The starting design is a nanobody modelled against the peptide methionine sulfoxide reductase MsrB.

Target sequence: MSPDQEFPLQKSDADWRRELTPESYQVLRQHGTERAGTSPLDHEARAGTFRCAGCGQPLFASDTKFDSGTGWPSFFQPLPGAVGTREDRSLFTRRTEVHCSRCGGHLGHVFPDGPEPSGERYCMNGVALRFEPAKT

Starting nanobody: EVQLVESGGGLVQPGGSLTLSCAASGFTSSIIVNAWYRQAPGKKRELVAFINSRGRIKYMDSVKGRFTISRDNAKNSVYLQMNSLRAEDTAVYYCAAISSDDPGYSWGQGTLVTVSS

A model of the two together, with the target as the first chain:
């Protein structure tokens, strides 16, 4: 939770609960993590754009998606300005939380174990994303 | 409490072989990825070998044909067979794992491999 941050798009919690599926709400607003292998977007290979399921903001281009083998949709780079990050500390670990820069919705985490060119793995919850195929 | 314990590191001459082992314990969810990473002094930690629960295996280019990752499910253990070792393989080798409920790697403490004449 980032109570000290203001985002360009703000809605009441009641509005978010009404507008989002329970699964998307659990992740975007409650910082949940979906189980590995449950998202159809993990295997999504078509050209297109991955958008925030909460507010529709474009987050990742399909050409930054890679097969991490982990069972979560993974990207090596977000679109410019699309996400914010925050340190997420546990007792013995430090993680970098990733959220939508427009609505503040929790998306997942970024790890320094990803492929070139960035060396980063943006490990996203599929229910926090909506895929828009490129027009043919 | 999640633990990954590496063993088998040591000093070896160029052209030699070592087998690294990693025993996993304390995971409450199934392990879906096992990997070996290494870090040489002054360099970034890099993926050496990867195996997932669906049987996909990946190696970094410089170790293909020389290193083999394998898993023994009965012992909840993963191995890295390292043959034809070179000085450039000198590094601390880390065992790593991802479980089905946590997208972040858990890491072992590392085992040192030194390849030197």
């Amino acid at each position: 939770m980032s109570p000290d941050q203001e985002f360009p798009l703000q809605k009441s919690d009641a509005d978010w609960r009404r507008e989002l599926t329970p699964e998307s709400y659990q992740v975007l607003r409650q910082h949940g993590t979906e189980r590995a292998g449950t998202s159809p977007l993990d295997h999504e290979a078509r050209a297109g754009t991955f958008r925030c399921a909460g507010c529709g903001q474009p987050l990742f281009a399909s050409d930054t998606k890679f097969d991490s083998g982990t069972g979560w949709p993974s990207f090596f780079q977000p679109l410019p300005g699309a996400v914010g990050t925050r340190e997420d500390r546990s007792l013995f670990t430090r993680r970098t939380e990733v959220h939508c820069s427009r609505c503040g919705g929790h998306l997942g985490h970024v790890f320094p174990d990803g492929p070139e060119p960035s060396g980063e793995r943006y490990c996203m919850n599929g229910v926090a994303l909506r895929f828009e195929p490129a027009k043919t | 409490e999640v633990q990954l314990v590496e063993s088998g590191g040591g000093l070896v001459q160029p052209g030699g072989s070592l087998t690294l082992s990693c025993a996993a314990s304390g995971f409450t969810s199934s392990i879906i990825v096992n990997a070996w990473y290494r870090q040489a002094p002054g360099k970034k930690r890099e993926l050496v070998a990867f195996i997932n629960s669906r049987g996909r295996i990946k190696y970094m280019d410089s170790v293909k044909g020389r290193f083999t990752i394998s898993r023994d499910n009965a012992k909840n253990s993963v191995y890295l067979q390292m043959n034809s070792l070179r000085a450039e393989d000198t590094a601390v080798y880390y065992c790593a794992a991802i479980s089905s409920d946590d997208p972040g790697y858990s890491w072992g403490q590392g085992t040192l491999v030194t390849v030197s004449s």

Numbering runs sequentially along each chain and follows no antibody scheme. Nothing here is measured: both structures and outcomes are computed predictions.

In the binder's CDR3, Pro103 rests against target Trp72, Phe111 and Cys123, Asp102 forms a salt bridge with target Arg95, and Ser100 pairs backbones with target Ala36. Binder Ile32, Val33, Phe50, Asn52, Arg56 and Ile98 line the target loop from Asp67 to Thr70, while binder Tyr37 and Tyr105 meet target Asp113. Each variant is built on the template, the best design so far, and every swap is in the binder.

## Variant 1

Phe50Ser + Ile98Asn + Asp102Arg + Gly104Glu replaces the residues touching target Gly69, Thr70 and Arg95, plus a marginally involved glycine. Predicted affinity falls sharply. Glu104 takes over the bridge to target Arg95, but the other new side chains make little or no contact. Lost hydrophobic packing and a positive charge near that arginine may both contribute.

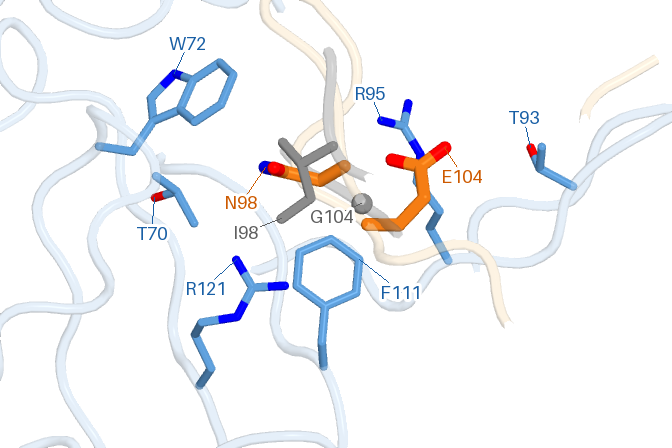
Gly104Glu and Ile98Asn, with old side chains gray and new ones orange, beside target Thr70, Trp72, Arg95 and Phe111 in blue. Throughout, dashed lines are the polar contacts of just the one model drawn; the discussion ignores those that don't recur across predictions.

## Variant 2

Ser100Val alters the residue whose backbone hydrogen-bonds to target Ala36. The modelled interaction is about the same, and serine stays. Valine keeps the bond, which needs no particular side chain, and adds contact with target Arg35 to no evident benefit.

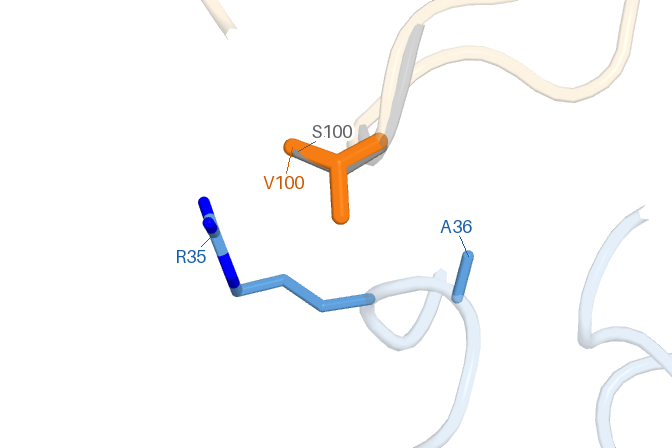
Ser100Val beside target Arg35 and Ala36.

## Variant 3

Arg56Lys + Pro103Met changes the salt-bridge partner of target Asp67 and the proline against target Trp72, Phe111 and Cys123. The pair is predicted to bind more tightly and enters the template. Lys56 keeps the bridge. Met103 retains proline's contacts, including a backbone hydrogen bond to target Arg121, and also reaches target Thr33, Gly108, Met124 and Asn125. Its long, flexible side chain probably fills this partly aromatic pocket better, though neither swap is tested alone.

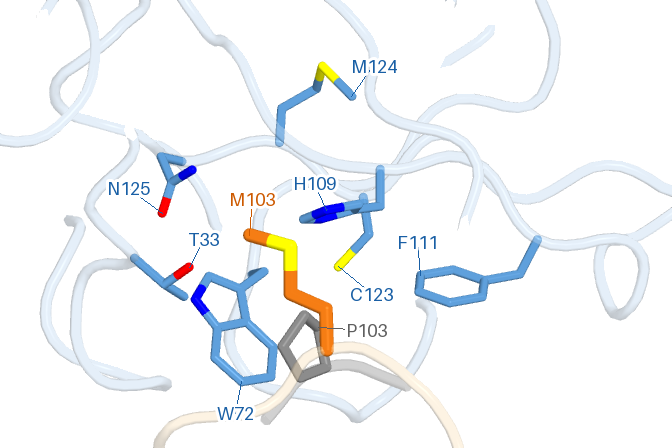
Pro103Met among target Thr33, Trp72, Phe111, Cys123, Met124 and Asn125.

## Variant 4

Met103Tyr puts a ring where methionine occupies the target's Trp72 pocket. The calculation strongly disfavors it. Tyrosine gains target His109 but loses Gly108, Met124 and Asn125, and binder Ser100 loses its backbone bond. A broad, rigid ring may sit differently enough to shift CDR3.

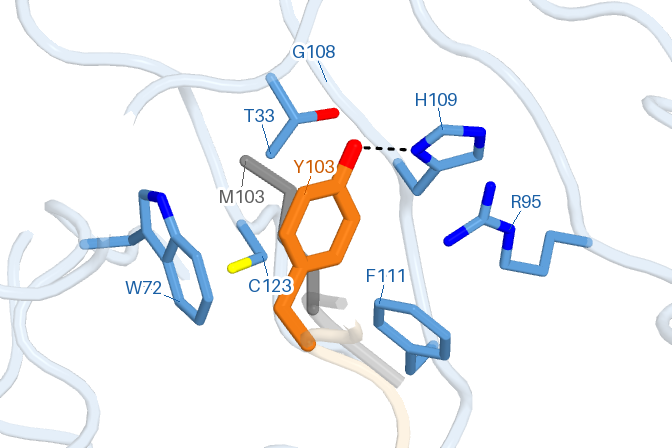
Met103Tyr with target Trp72, Gly108, His109 and Phe111.

## Variant 5

Ser29Phe + Ile32Val + Lys56Arg + Met103Pro restores the original bridge and pocket residues, and changes CDR1 residues that graze target Arg35 (Ser29) and Ala36, Thr70 and Trp72 (Ile32). Predicted affinity holds roughly level, so the template stands. Pro103 gives up methionine's extra reach, while Phe29 settles against target Arg35 and Val32 against target Ala36. Gains in CDR1 may offset a loss in the pocket.

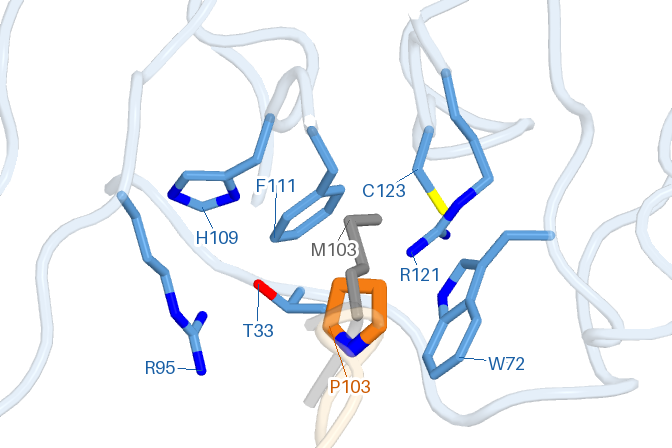
Met103Pro with target Thr33, Trp72, Phe111 and Cys123.

## Variant 6

Ile32Asn makes a polar residue of one that only brushes target Ala36, Thr70 and Trp72. The modelled interaction gets stronger, and the swap is carried forward. Asn32 hydrogen-bonds to the backbone of target Thr70, plausibly steadying the fit along that loop. Binder Phe50 also gains contact with target Ser68, and binder Tyr37 a hydrogen bond to the backbone of target Asp113.

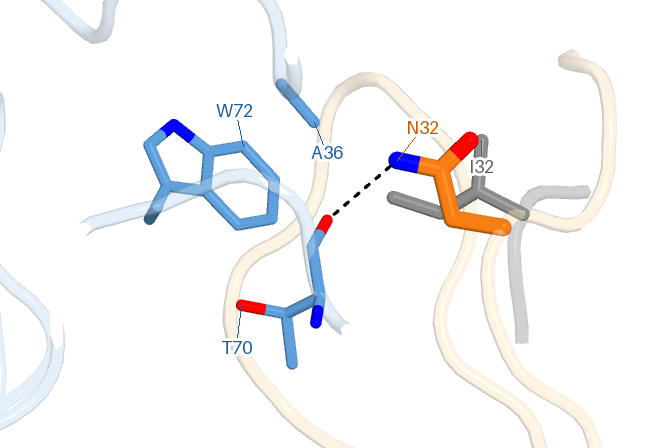
Ile32Asn near target Ala36, Thr70 and Trp72.

## Variant 7

Phe50Ile + Ser100Gly + Asp102Arg + Met103Gly changes the partners of target Ser68 and Gly69, Ala36, Arg95 and the pocket, respectively. The result is a large predicted loss. The binder can no longer be placed reliably, so its contacts are unknown. An emptied pocket, a reversed charge and a floppier CDR3 are all possible causes.

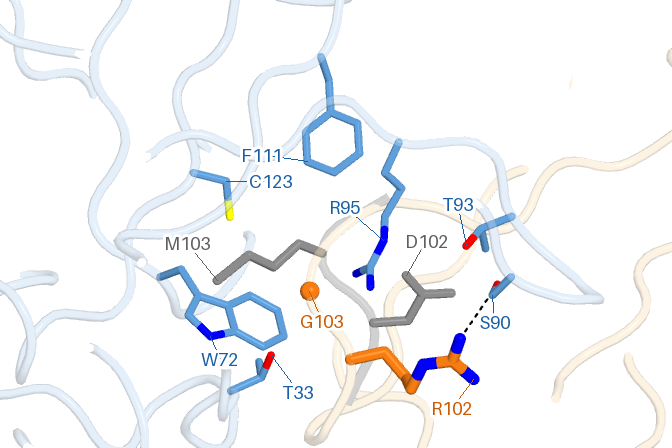
Met103Gly and Asp102Arg with target Trp72, Arg95, Phe111 and Cys123.

## Variant 8

In Asn32Val + Lys56Asn + Ile57Thr + Asp101Tyr, the outgoing Asn32 bonds to target Thr70, Lys56 bridges to target Asp67, Ile57 has no lasting contact and Asp101 skims target Trp72. Predicted affinity rises, making this the template. Tyr101 lies against target Glu34 and Arg35, Val32 meets target Ala36, and binder Ile98 gains target Trp72, while Asn56 and Thr57 have no consistent partner. The new packing seems to outweigh the lost polar bonds, but no single swap can be credited.

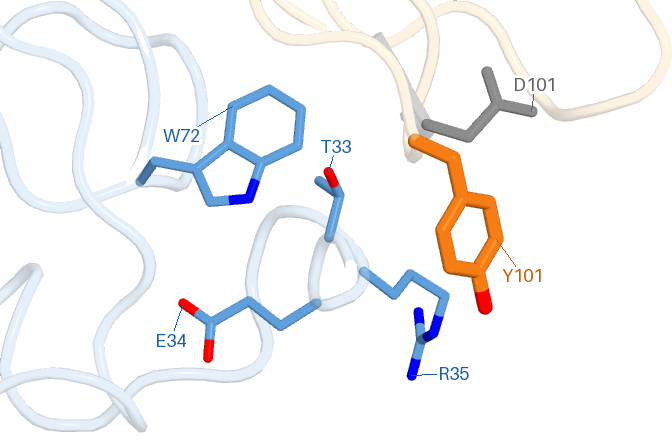
Asp101Tyr beside target Thr33, Glu34, Arg35 and Trp72.

## Variant 9

Phe50Ser removes the ring lying over target Gly69. This variant is predicted to bind more weakly. Serine holds no stable contact, and binder Asn52 loses its hydrogen bond to the same glycine. Glycine leaves its backbone exposed, and a flat ring probably covers that surface in a way serine cannot.

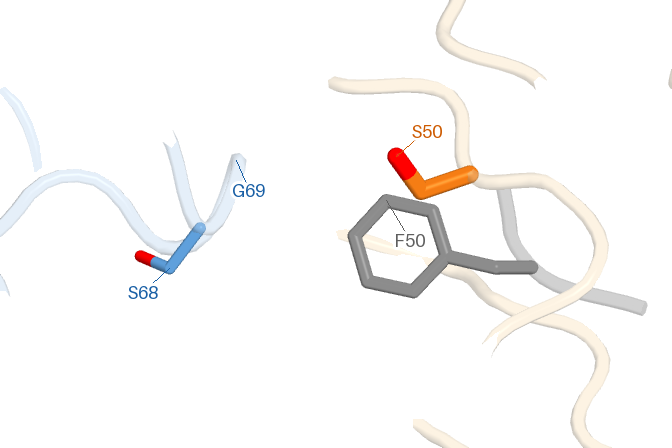
Phe50Ser next to target Ser68 and Gly69.

## Variant 10

Phe50Ser + Ile98Trp removes the ring over target Gly69 again and enlarges the residue touching target Trp72. The modelled interaction gets much weaker, and no dependable binding geometry emerges. Since the drop exceeds that from Phe50Ser alone, tryptophan appears to add a penalty, perhaps through crowding.

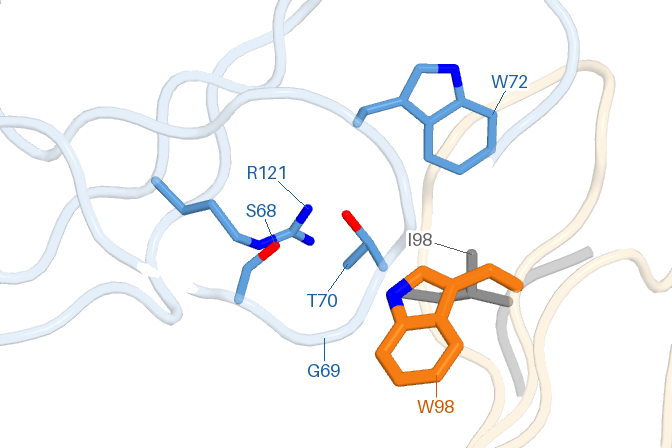
Ile98Trp near target Gly69, Thr70, Trp72 and Arg121.

## Variant 11

Ser100Glu adds a negative charge to the backbone partner of target Ala36. The calculation shows no clear preference, and the template keeps serine. Glutamate preserves the backbone bond and leans on target Arg35 without forming a salt bridge, which may be why the charge adds little.

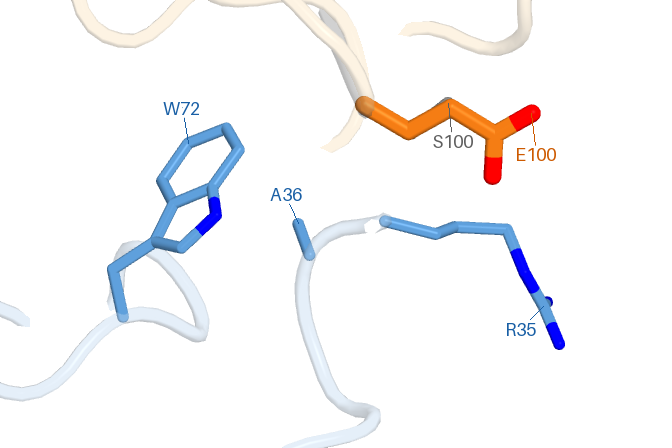
Ser100Glu with target Arg35, Ala36 and Trp72.

## Variant 12

Ser100Trp brings a bulky ring to that same partner of target Ala36. Predicted affinity falls steeply. Like valine and glutamate, tryptophan keeps the backbone bond and touches target Arg35, so local contacts do not explain the difference. Binder Asn52 does lose its bond to target Gly69, hinting that the bulk shifts the nanobody.

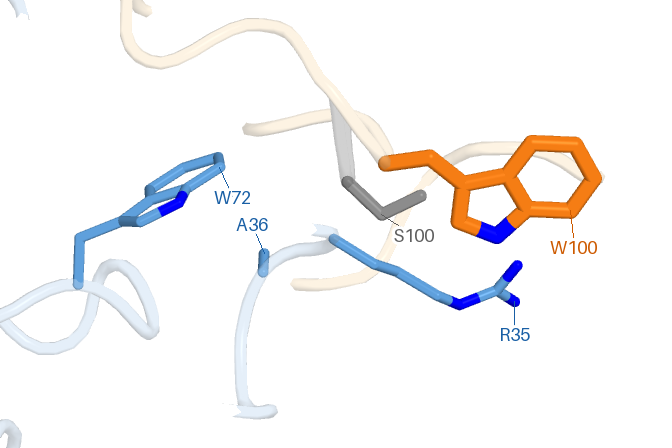
Ser100Trp with target Arg35, Ala36 and Trp72.

## Variant 13

Met103Val shortens the side chain that spans the target pocket, touching Trp72, Phe111 and Asn125 among others. It is heavily disfavored by the calculation, and the binder's placement becomes uncertain. Hydrophobicity alone seems insufficient: branched valine lacks methionine's reach, and also the backbone constraint that may make proline workable.

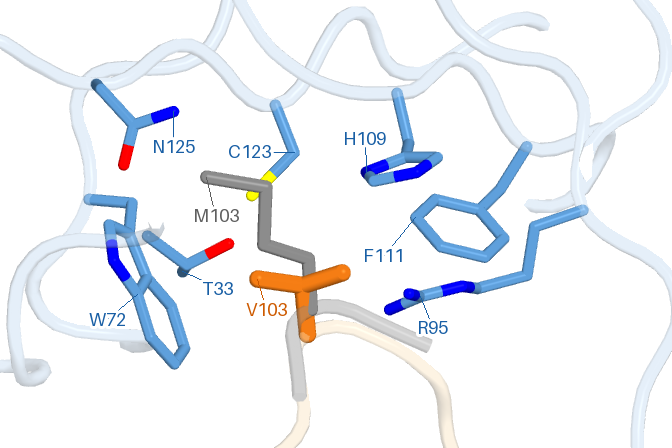
Met103Val among target Thr33, Trp72, Phe111, Cys123 and Asn125.

## Variant 14

Asn52Thr + Tyr101Asp replaces the hydrogen-bond partner of target Gly69 and the ring against target Glu34 and Arg35. Predicted binding is essentially unchanged, and the template is retained. Thr52 touches target Gly69 without the bond, and Asp101 only grazes target Trp72. New contacts from binder Val32, Val33 and Tyr37 may compensate, and Tyr101 looks dispensable in this setting.

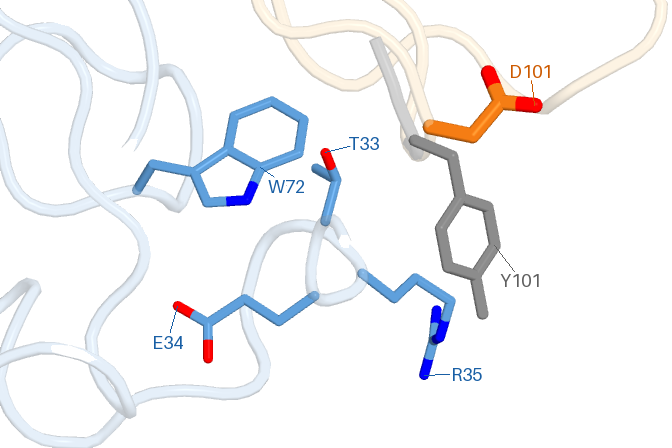
Tyr101Asp beside target Glu34, Arg35 and Trp72.

## Variant 15

Ile98Asp + Ser99Ile + Asp102Gly + Tyr105Phe alters a firm and a faint contact with target Trp72, the bridge to target Arg95 and a contact with target Asp113. A large predicted loss follows, with no trustworthy arrangement of the complex. Placing a charge at a hydrophobic contact and deleting the bridge are plausible causes, though the swaps cannot be separated.

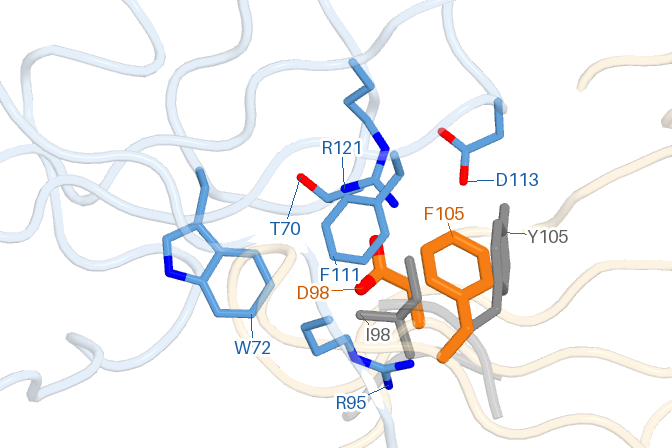
Tyr105Phe and Ile98Asp, overlaid on the template's pose, with target Thr70, Trp72, Asp113 and Arg121.

## The resulting design

Variant 8 is the best overall and is predicted to bind far more tightly than the start, from which it differs by Ile32Val + Arg56Asn + Ile57Thr + Asp101Tyr + Pro103Met.

Final nanobody: EVQLVESGGGLVQPGGSLTLSCAASGFTSSIVVNAWYRQAPGKKRELVAFINSRGNTKYMDSVKGRFTISRDNAKNSVYLQMNSLRAEDTAVYYCAAISSYDMGYSWGQGTLVTVSS

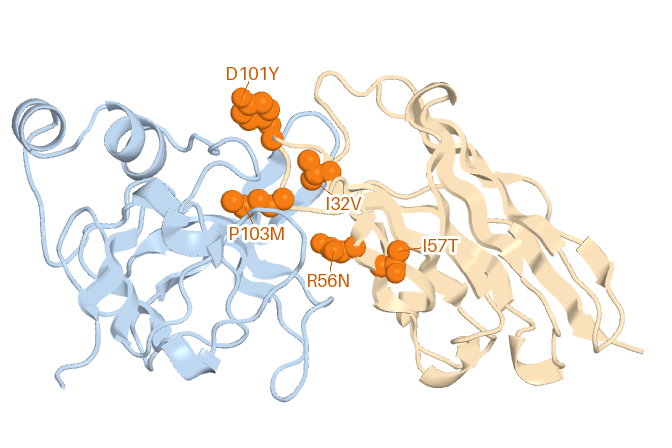
The whole final complex, with the target pale blue, the binder pale orange and side chains that differ from the start as orange spheres.

The predictions favor an interface centered on binder Met103, whose long, unbranched side chain fills the pocket around target Trp72, Phe111 and Cys123, supported by the ring of binder Phe50 over target Gly69. The best designs also keep hydrophobic Ile98 near target Trp72 and acidic Asp102 against target Arg95, although these two are changed only alongside other swaps.

Other binder positions allow more freedom. Position 100 bonds through its backbone and accepts serine, valine or glutamate. Asparagine and valine at 32 both appear in improved designs, and neither Tyr101 nor a salt bridge from 56 looks essential. The calculations argue against tyrosine or valine at 103, tryptophan at 100 and serine at 50, and, less directly, against polar or very bulky residues at 98 and loss of the negative charge at 102.